The target is ferritin from Bacillota, possibly a single domain of it.

Target sequence: MISKQLAEALNTQMNFEFDSANLYLSMSAFAEGKNYPGAAHWFRKQVHEEQEHAMKMYKYLVSVGEKVTIKGMPDPETEFAGYVDLFKKALEHERIVTSRINNLIEIAQANKDFAANSFLQWFVDEQIEEEENLNNILDRLALTDNSAISIVMMDDRLASR

Starting binder sequence: MLRSNIGGRWFEVDPDGGDDDNYDALKDLFYFMWNLFDDDDDDSREILRQARAAFRAFAALLQ

Modelled complex:
Amino acid sequence: MISKQLAEALNTQMNFEFDSANLYLSMSAFAEGKNYPGAAHWFRKQVHEEQEHAMKMYKYLVSVGEKVTIKGMPDPETEFAGYVDLFKKALEHERIVTSRINNLIEIAQANKDFAANSFLQWFVDEQIEEEENLNNILDRLALTDNSAISIVMMDDRLASR
Amino acid sequence: MLRSNIGGRWFEVDPDGGDDDNYDALKDLFYFMWNLFDDDDDDSREILRQARAAFRAFAALLQ
């Protein structure tokens, strides 16, 4: 049986995944306004992935017999310094998510909740990929000191996600 | 004119040449770096380092 502590923390994290989706939608809207259609598309794909992450936690909570509570979202950031800043801010956010997932693992282990620990491993692996993808985008842009030509090429690449 | 041999391939820019030719040279060097980016071996990492240095030198000459 899942601990009250872990069930509350998982429910909080499920709502935070919706916050992540909302942030990425805000980033997509900014990219559209600056005529970065590749980044806009890329962030819309992230919106759907974060919604799937939230639903994965929703389904787990239901499967372990917990009532799920949906809560309101804060307003996300809406202004960014430019193309590179979108991905820097996204990486910053994903590092916060990674820290939160690690905290859930700690709670699961402290309660000897092996089922939750197993369930959470998927999120551990997912966070490695999320941070790796954003780091690769930023590192490729940095090859030319974030030159205008590298931004154009990156945007074309991201449009095909 | 500035020339560099990087990984056996010659790249060059000429501040007295056409702007389109110099843009294409910078673009060719960027694509060269792009295609090496995922190669983890020591030779590819060194070639990438040299290509980055050449790009900076070329861009500085053309400013």
């Amino acid at each position: 049986m899942i601990s009250k502590q872990l069930a509350e923390a998982l429910n909080t994290q499920m709502n935070f995944e919706f916050d992540s989706a909302n942030l990425y939608l805000s980033m997509s809207a900014f990219a559209e306004g600056k005529n970065y259609p590749g980044a806009a598309h890329w962030f819309r794909k992230q919106v759907h992935e974060e919604q799937e992450h939230a639903m994965k936690m929703y389904k787990y909570l239901v499967s372990v017999g917990e009532k799920v509570t949906i809560k309101g979202m804060p307003d996300p950031e809406t202004e960014f310094a430019g193309y590179v800043d979108l991905f820097k801010k996204a990486l910053e956010h994903e590092r916060i998510v990674t820290s939160r997932i690690n905290n859930l693992i700690e709670i699961a282990q402290a309660n000897k909740d092996f089922a939750a620990n197993s369930f959470l491993q998927w999120f551990v692996d997912e966070q490695i990929e999320e941070e790796e993808n954003l780091n690769n985008i930023l590192d490729r842009l940095a090859l030319t000191d974030n030159s205008a030509i590298s931004i154009v090429m990156m945007d074309d690449r991201l449009a095909s996600r | 004119m500035l020339r560099s041999n990087i990984g056996g391939r010659w790249f060059e820019v000429d501040p007295d040449g056409g702007d389109d030719d110099n843009y294409d040279a910078l673009k060719d060097l960027f694509y060269f770096m792009w295609n090496l980016f995922d190669d983890d071996d020591d030779d590819s990492r060194e070639i990438l380092r040299q290509a980055r240095a050449a790009f900076r030198a070329f861009a500085a000459l053309l400013q």

All structures here are predicted, and each effect comes from comparing computed interface scores rather than from measurement.

## Positions 33 and 38

What happens when the binder's first helix takes M to V at position 33 and D to Q at position 38? The pair is computed to be unfavorable. Neither design has a reliable placement on the target, so contacts cannot explain why. The starting design remains the template, the best design so far, on which each variant is built.

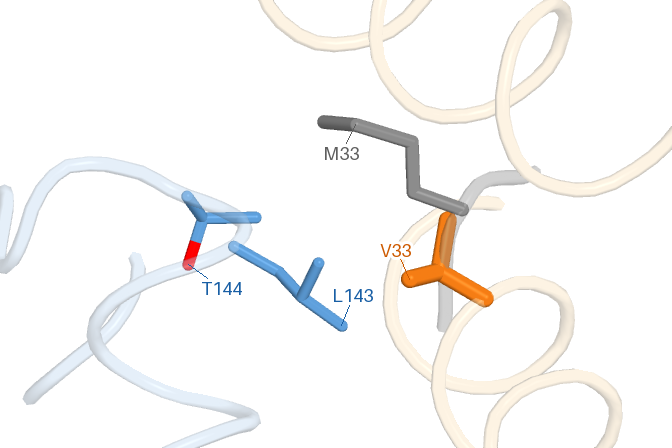
M to V at position 33 is shown near target L143 and T144, with the old side chain gray, the new one orange and target residues blue. These views use one predicted model apiece and draw its polar contacts as dashes; a bond that most other predictions lack is treated as absent in the text.

## Position 34

Does W to D at position 34, in the same helix, help? By the score, it is inferior and is dropped. A large aromatic ring gives way to a small acid, but with both placements uncertain, no particular contact can be blamed.

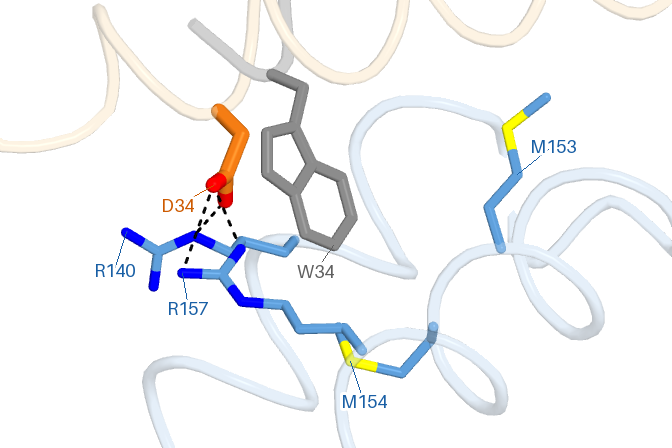
W to D at position 34 is shown with target R140, M153, M154 and R157.

## Position 61

What about L to E at position 61, in the second helix? This substitution is computed to be favorable, and the variant becomes the template. The binder now has a confident placement, yet E61 makes no lasting contact with the target. The benefit may be indirect, perhaps because a charged side chain suits an exposed position better than leucine.

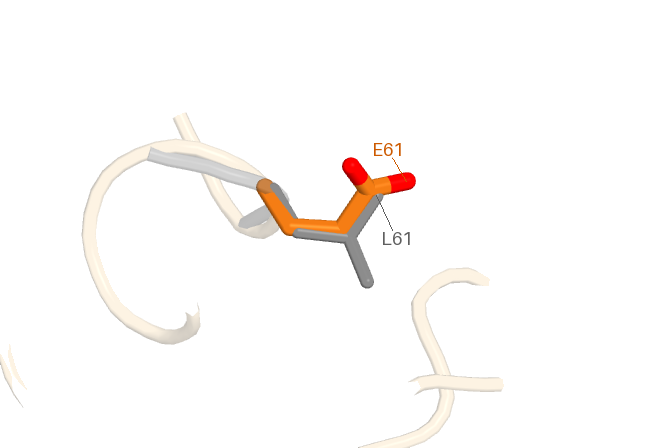
L to E at position 61 is shown with the old binder overlaid on the new placement and no target residue nearby.

## Positions 26 and 27

How does the first helix respond to L to N at position 26 and K to R at position 27? The variant is inferior by the score and is discarded. In the template both residues rest against target M153, while the variant cannot be placed reliably. Polar asparagine may be a poor partner for methionine, though either substitution could be responsible.

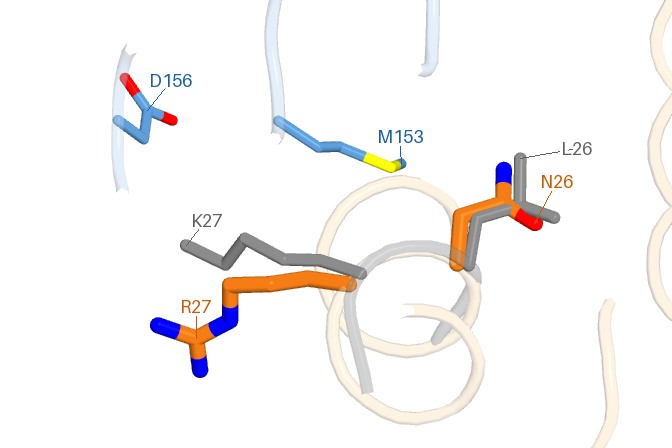
L to N at position 26 and K to R at position 27 are overlaid on the template's placement, near target M153 and D156.

## Position 52

Is R to F at position 52, in the second helix, an improvement? It is computed to be unfavorable, so arginine stays. Binder R52 lies against target L143, hydrogen bonds to its backbone and forms a salt bridge with target D145. Phenylalanine can make neither polar link, which may be why the placement becomes uncertain.

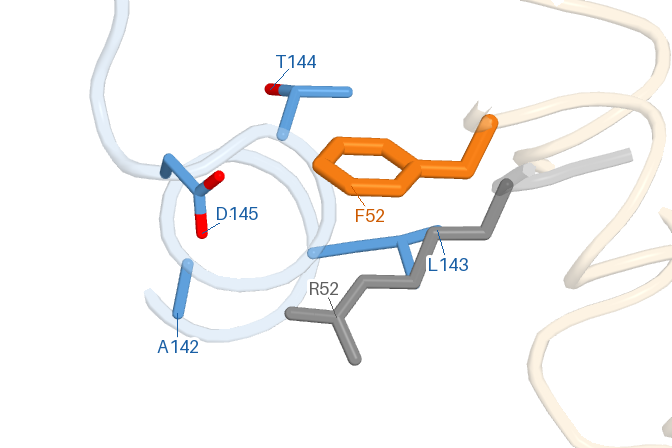
R to F at position 52 is shown with target A142, L143, T144 and D145.

## Positions 37 and 52

What follows from F to D at position 37 with R to D at position 52? The score marks this variant as inferior, and it is set aside. Binder F37 had covered target D139, R140 and L143, but now no dependable placement emerges. Both new acids would face target aspartates, D139 and D145, so repulsion may compound the lost contacts.

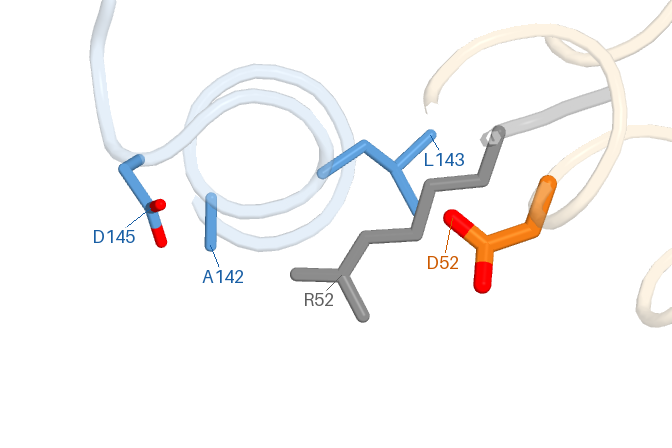
R to D at position 52 is shown with target A142, L143 and D145.

## Position 31

Does Y to F at position 31, in the first helix, matter? The score is essentially unchanged, and the template stands. Tyrosine leans on target R157, while phenylalanine touches both R157 and M153. Other contacts shift in both directions, and the hydroxyl seems to contribute little here.

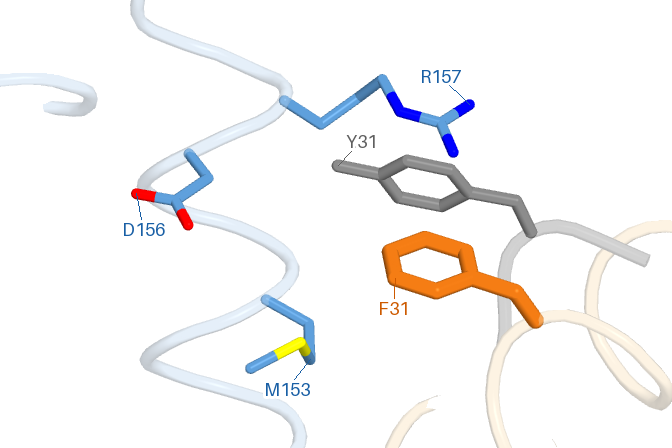
Y to F at position 31 is shown with target M153, D156 and R157.

## Positions 37 and 55

What do F to Y at position 37 and F to W at position 55, one in each helix, do together? They are computed to be strongly favorable, and both enter the template. Binder Y37 keeps the ring's contacts with target D139, R140 and L143 and adds a hydrogen bond to D139. The larger W55 still covers target T144, I149 and M153 and also reaches S150.

Elsewhere, binder L48 meets target L143, and binder F30 meets target R140, while binder L26 and M33 each lose a contact. Both substitutions extend an existing aromatic contact, a plausible source of the gain, but their shares cannot be separated.

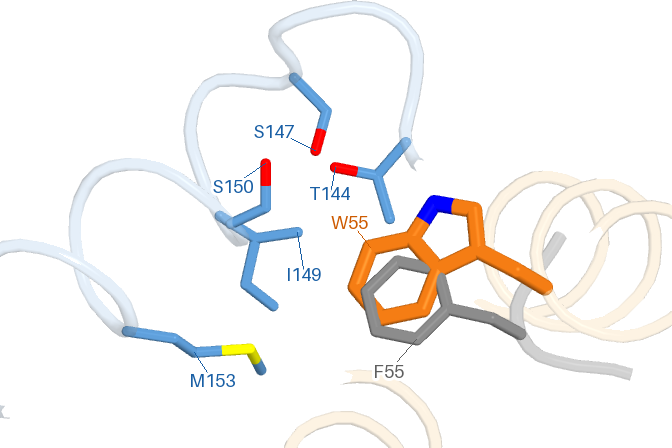
F to W at position 55 is shown with target T144, S147, I149, S150 and M153.

## Positions 31 and 34

How does the binder fare with Y to D at position 31 and W to M at position 34? This variant is superior by the score and becomes the template. Binder Y31 had touched target R157 and hydrogen bonded to the backbone of target M153, whereas D31 forms a salt bridge with R157. The slimmer M34 stays against target R140 and R157 but gives up M154.

Binder Y37 also gains a hydrogen bond to target N136, and binder F30 moves from target R140 to R157. Charge pairing and a readjusted fit may both contribute.

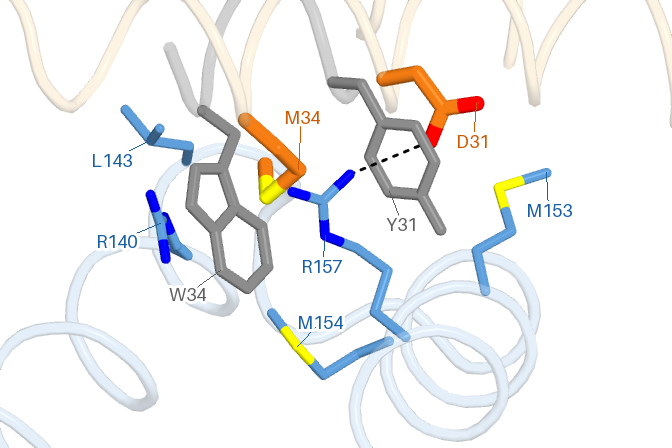
Y to D at position 31 and W to M at position 34 are shown with target R140, M153, M154 and R157.

## Position 40

What does D to G at position 40, in a binder loop, bring? The change is computed to be favorable and is carried forward. Neither residue holds a contact with the target, and the backbone of binder M34 even loses a hydrogen bond to target R140. The contacts do not explain the gain, although glycine might ease the turn between the helices.

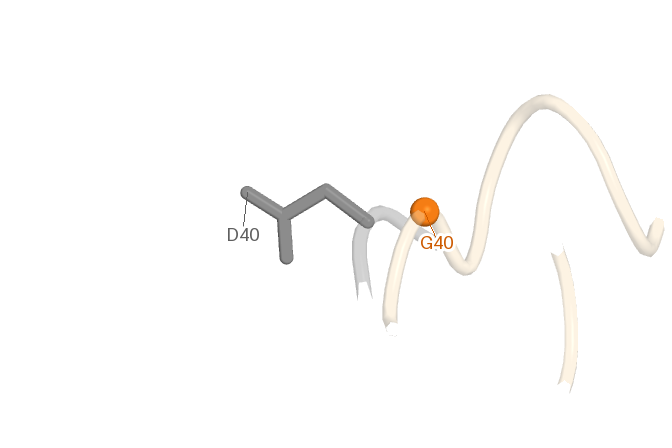
D to G at position 40 is shown with no target residue close enough to draw.

## Position 28

Does D to A at position 28, in the first helix, make a difference? It is computed to be about neutral and is not adopted. Neither side chain engages the target, which fits the lack of effect.

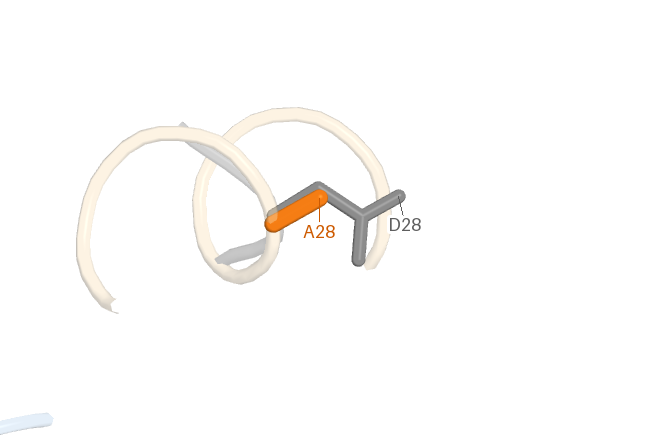
D to A at position 28 is shown with no target residue in range.

## Positions 31 and 37

What comes of D to T at position 31 and Y to E at position 37? The variant is far inferior by the score and is rejected. Binder T31 cannot keep the salt bridge to target R157. Binder E37 only grazes target R140, abandoning the tyrosine's hydrogen bonds to N136 and D139 and its contact with L143. Binder D38 also loses its salt bridge to target R140. New hydrogen bonds from neighboring binder residues apparently fail to compensate.

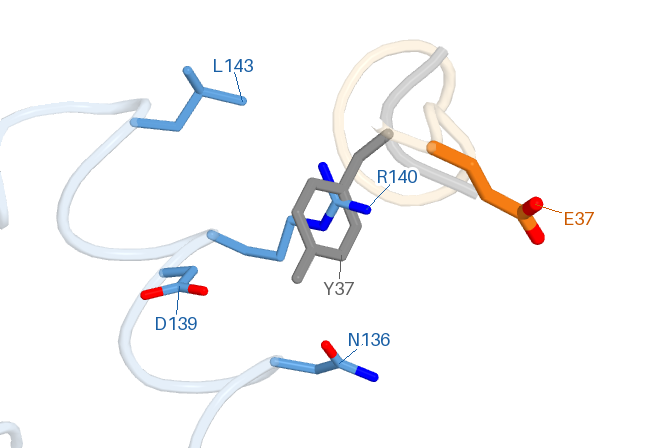
Y to E at position 37 is shown with target N136, D139, R140 and L143.

## Positions 26 and 37

Is L to M at position 26 with Y to F at position 37 a good exchange? The combination is computed to be unfavorable, leaving the template as it is. Binder M26 touches target I149 just as leucine does. Binder F37 keeps the ring's packing but cannot hydrogen bond to target N136 or D139, making the missing hydroxyl the likelier cause.

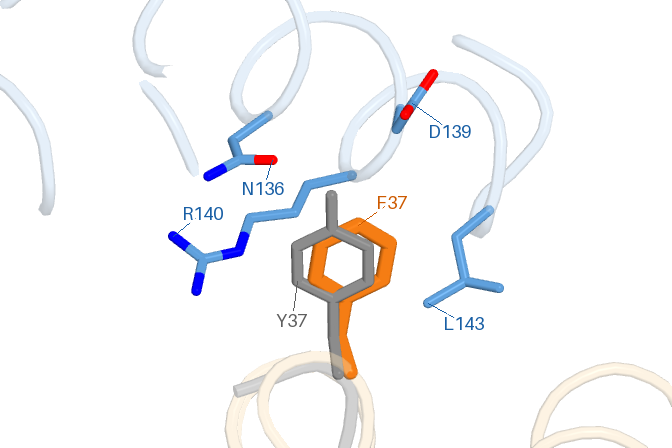
Y to F at position 37 is shown with target N136, D139, R140 and L143.

## Positions 37 and 48

What if Y to Q at position 37 joins L to G at position 48, in the second helix? The result is computed to be strongly unfavorable, and neither is kept. Both old side chains lay against target L143, and neither replacement holds any target contact. Glutamine can form hydrogen bonds, but may need a ring's shape to reach target N136 and D139. Glycine removes a side chain entirely and may also loosen the helix.

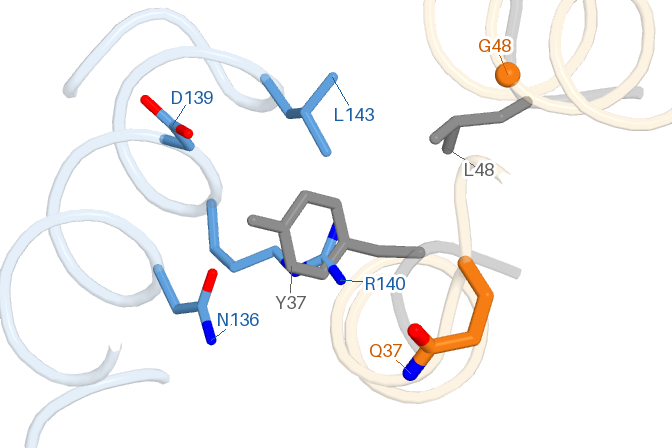
Y to Q at position 37 and L to G at position 48 are shown with target N136, D139, R140 and L143.

## Position 48

How about L to V at position 48 alone? By the score it is far inferior, so leucine stays. The shorter valine scarcely reaches target L143. Binder Y37 also loses target N136, and binder R52 loses a hydrogen bond to the backbone of target A142. Leucine's reach seems to steady its neighbors, so being hydrophobic is probably not enough here.

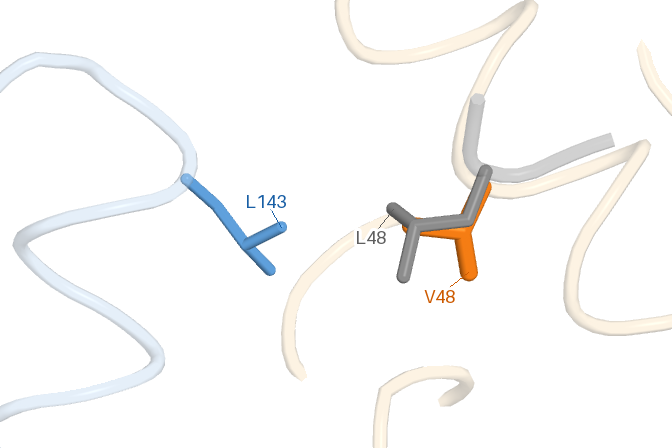
L to V at position 48 is shown with target L143.

## Positions 23 and 38

Where do Y to M at position 23 and D to W at position 38, both in the first helix, lead? They are computed to be strongly unfavorable and are discarded. Binder Y23 covered target I149, V152 and M153, but methionine only brushes I149 and M153. Binder W38 gives up the salt bridge to target R140 and finds no other partner, while binder Y37 slips off target N136 and R140. Both ends of the helix lose contacts, so either substitution could account for the decline.

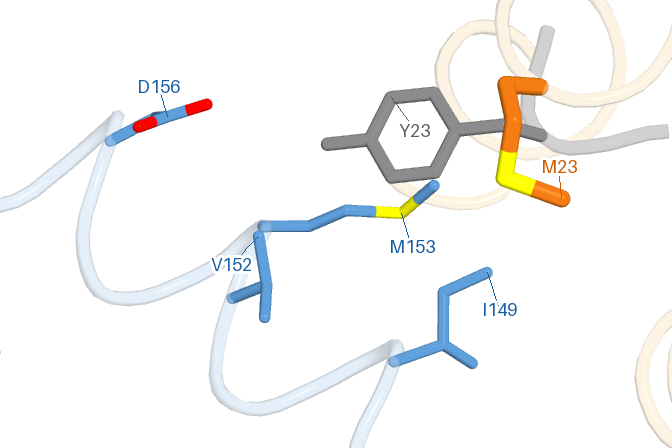
Y to M at position 23 is shown with target I149, V152, M153 and D156.

## Positions 23 and 26

What is the effect of Y to E at position 23 with L to P at position 26? This variant is far inferior by the score and is dropped. Both original residues rest on the hydrophobic patch around target I149, and the variant has no trustworthy placement. A charge would suit that patch poorly, and proline tends to break helices, so both are plausible causes.

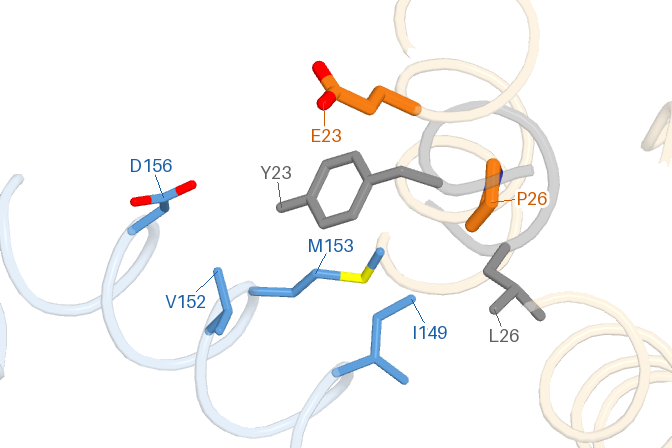
Y to E at position 23 and L to P at position 26 are shown with target I149, V152, M153 and D156.

## Position 26

What does L to M at position 26 do by itself? The score is about level, and the template is retained. Either side chain lies against target I149. This suggests that the earlier decline, when M26 came with F37, arose from losing the hydroxyl of binder Y37.

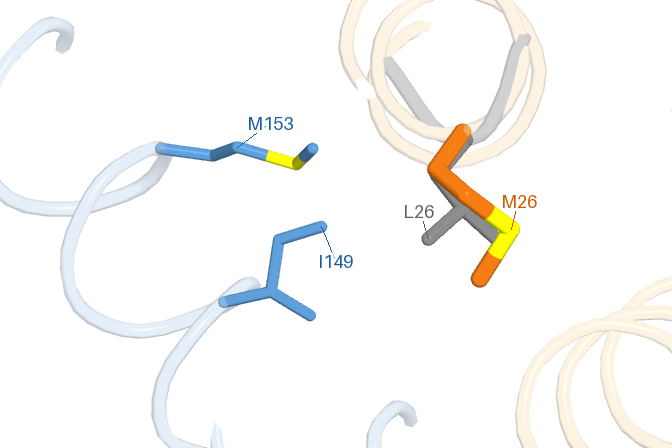
L to M at position 26 is shown with target I149 and M153.

## What the target wants

The best design carries D31, M34, Y37, G40, W55 and E61. It is far superior to the start by the score and has a confidently predicted interface.

Final binder sequence: MLRSNIGGRWFEVDPDGGDDDNYDALKDLFDFMMNLYDDGDDDSREILRQARAAWRAFAAELQ

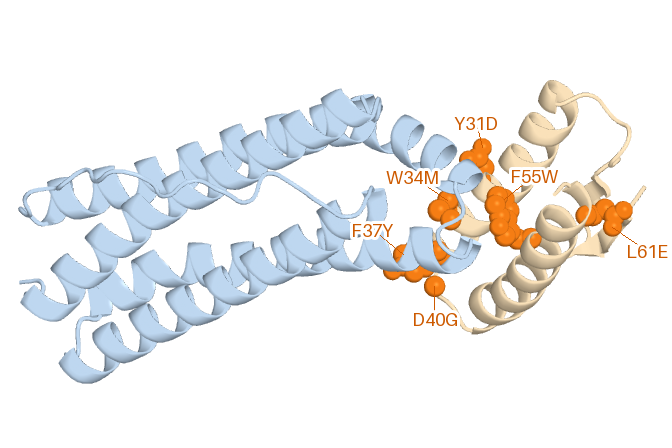
The final complex shows the target in pale blue and the binder in pale orange, with side chains that differ from the start as orange spheres.

The predictions favor large aromatic side chains over the target's hydrophobic stretch from I149 to M154, supplied by binder Y23, F30 and W55, with leucine or methionine at position 26. Around target L143, they favor leucine at binder position 48, alongside M33, and tyrosine at position 37, whose ring packs while its hydroxyl reaches target N136 and D139.

Complementary charges border this surface. Binder D31 pairs with target R157, binder D38 with target R140, and binder R52 and R56 with target D145, while R52 also hydrogen bonds to the target backbone. Away from the interface, binder G40 and E61 are favored for reasons the contacts do not reveal.

The predictions argue against shortening binder L48 or replacing Y37 or R52. Paired substitutions also suggest, less certainly, avoiding the loss of the ring at position 23, polar residues or proline at position 26, and removal of the acids that face the target's arginines.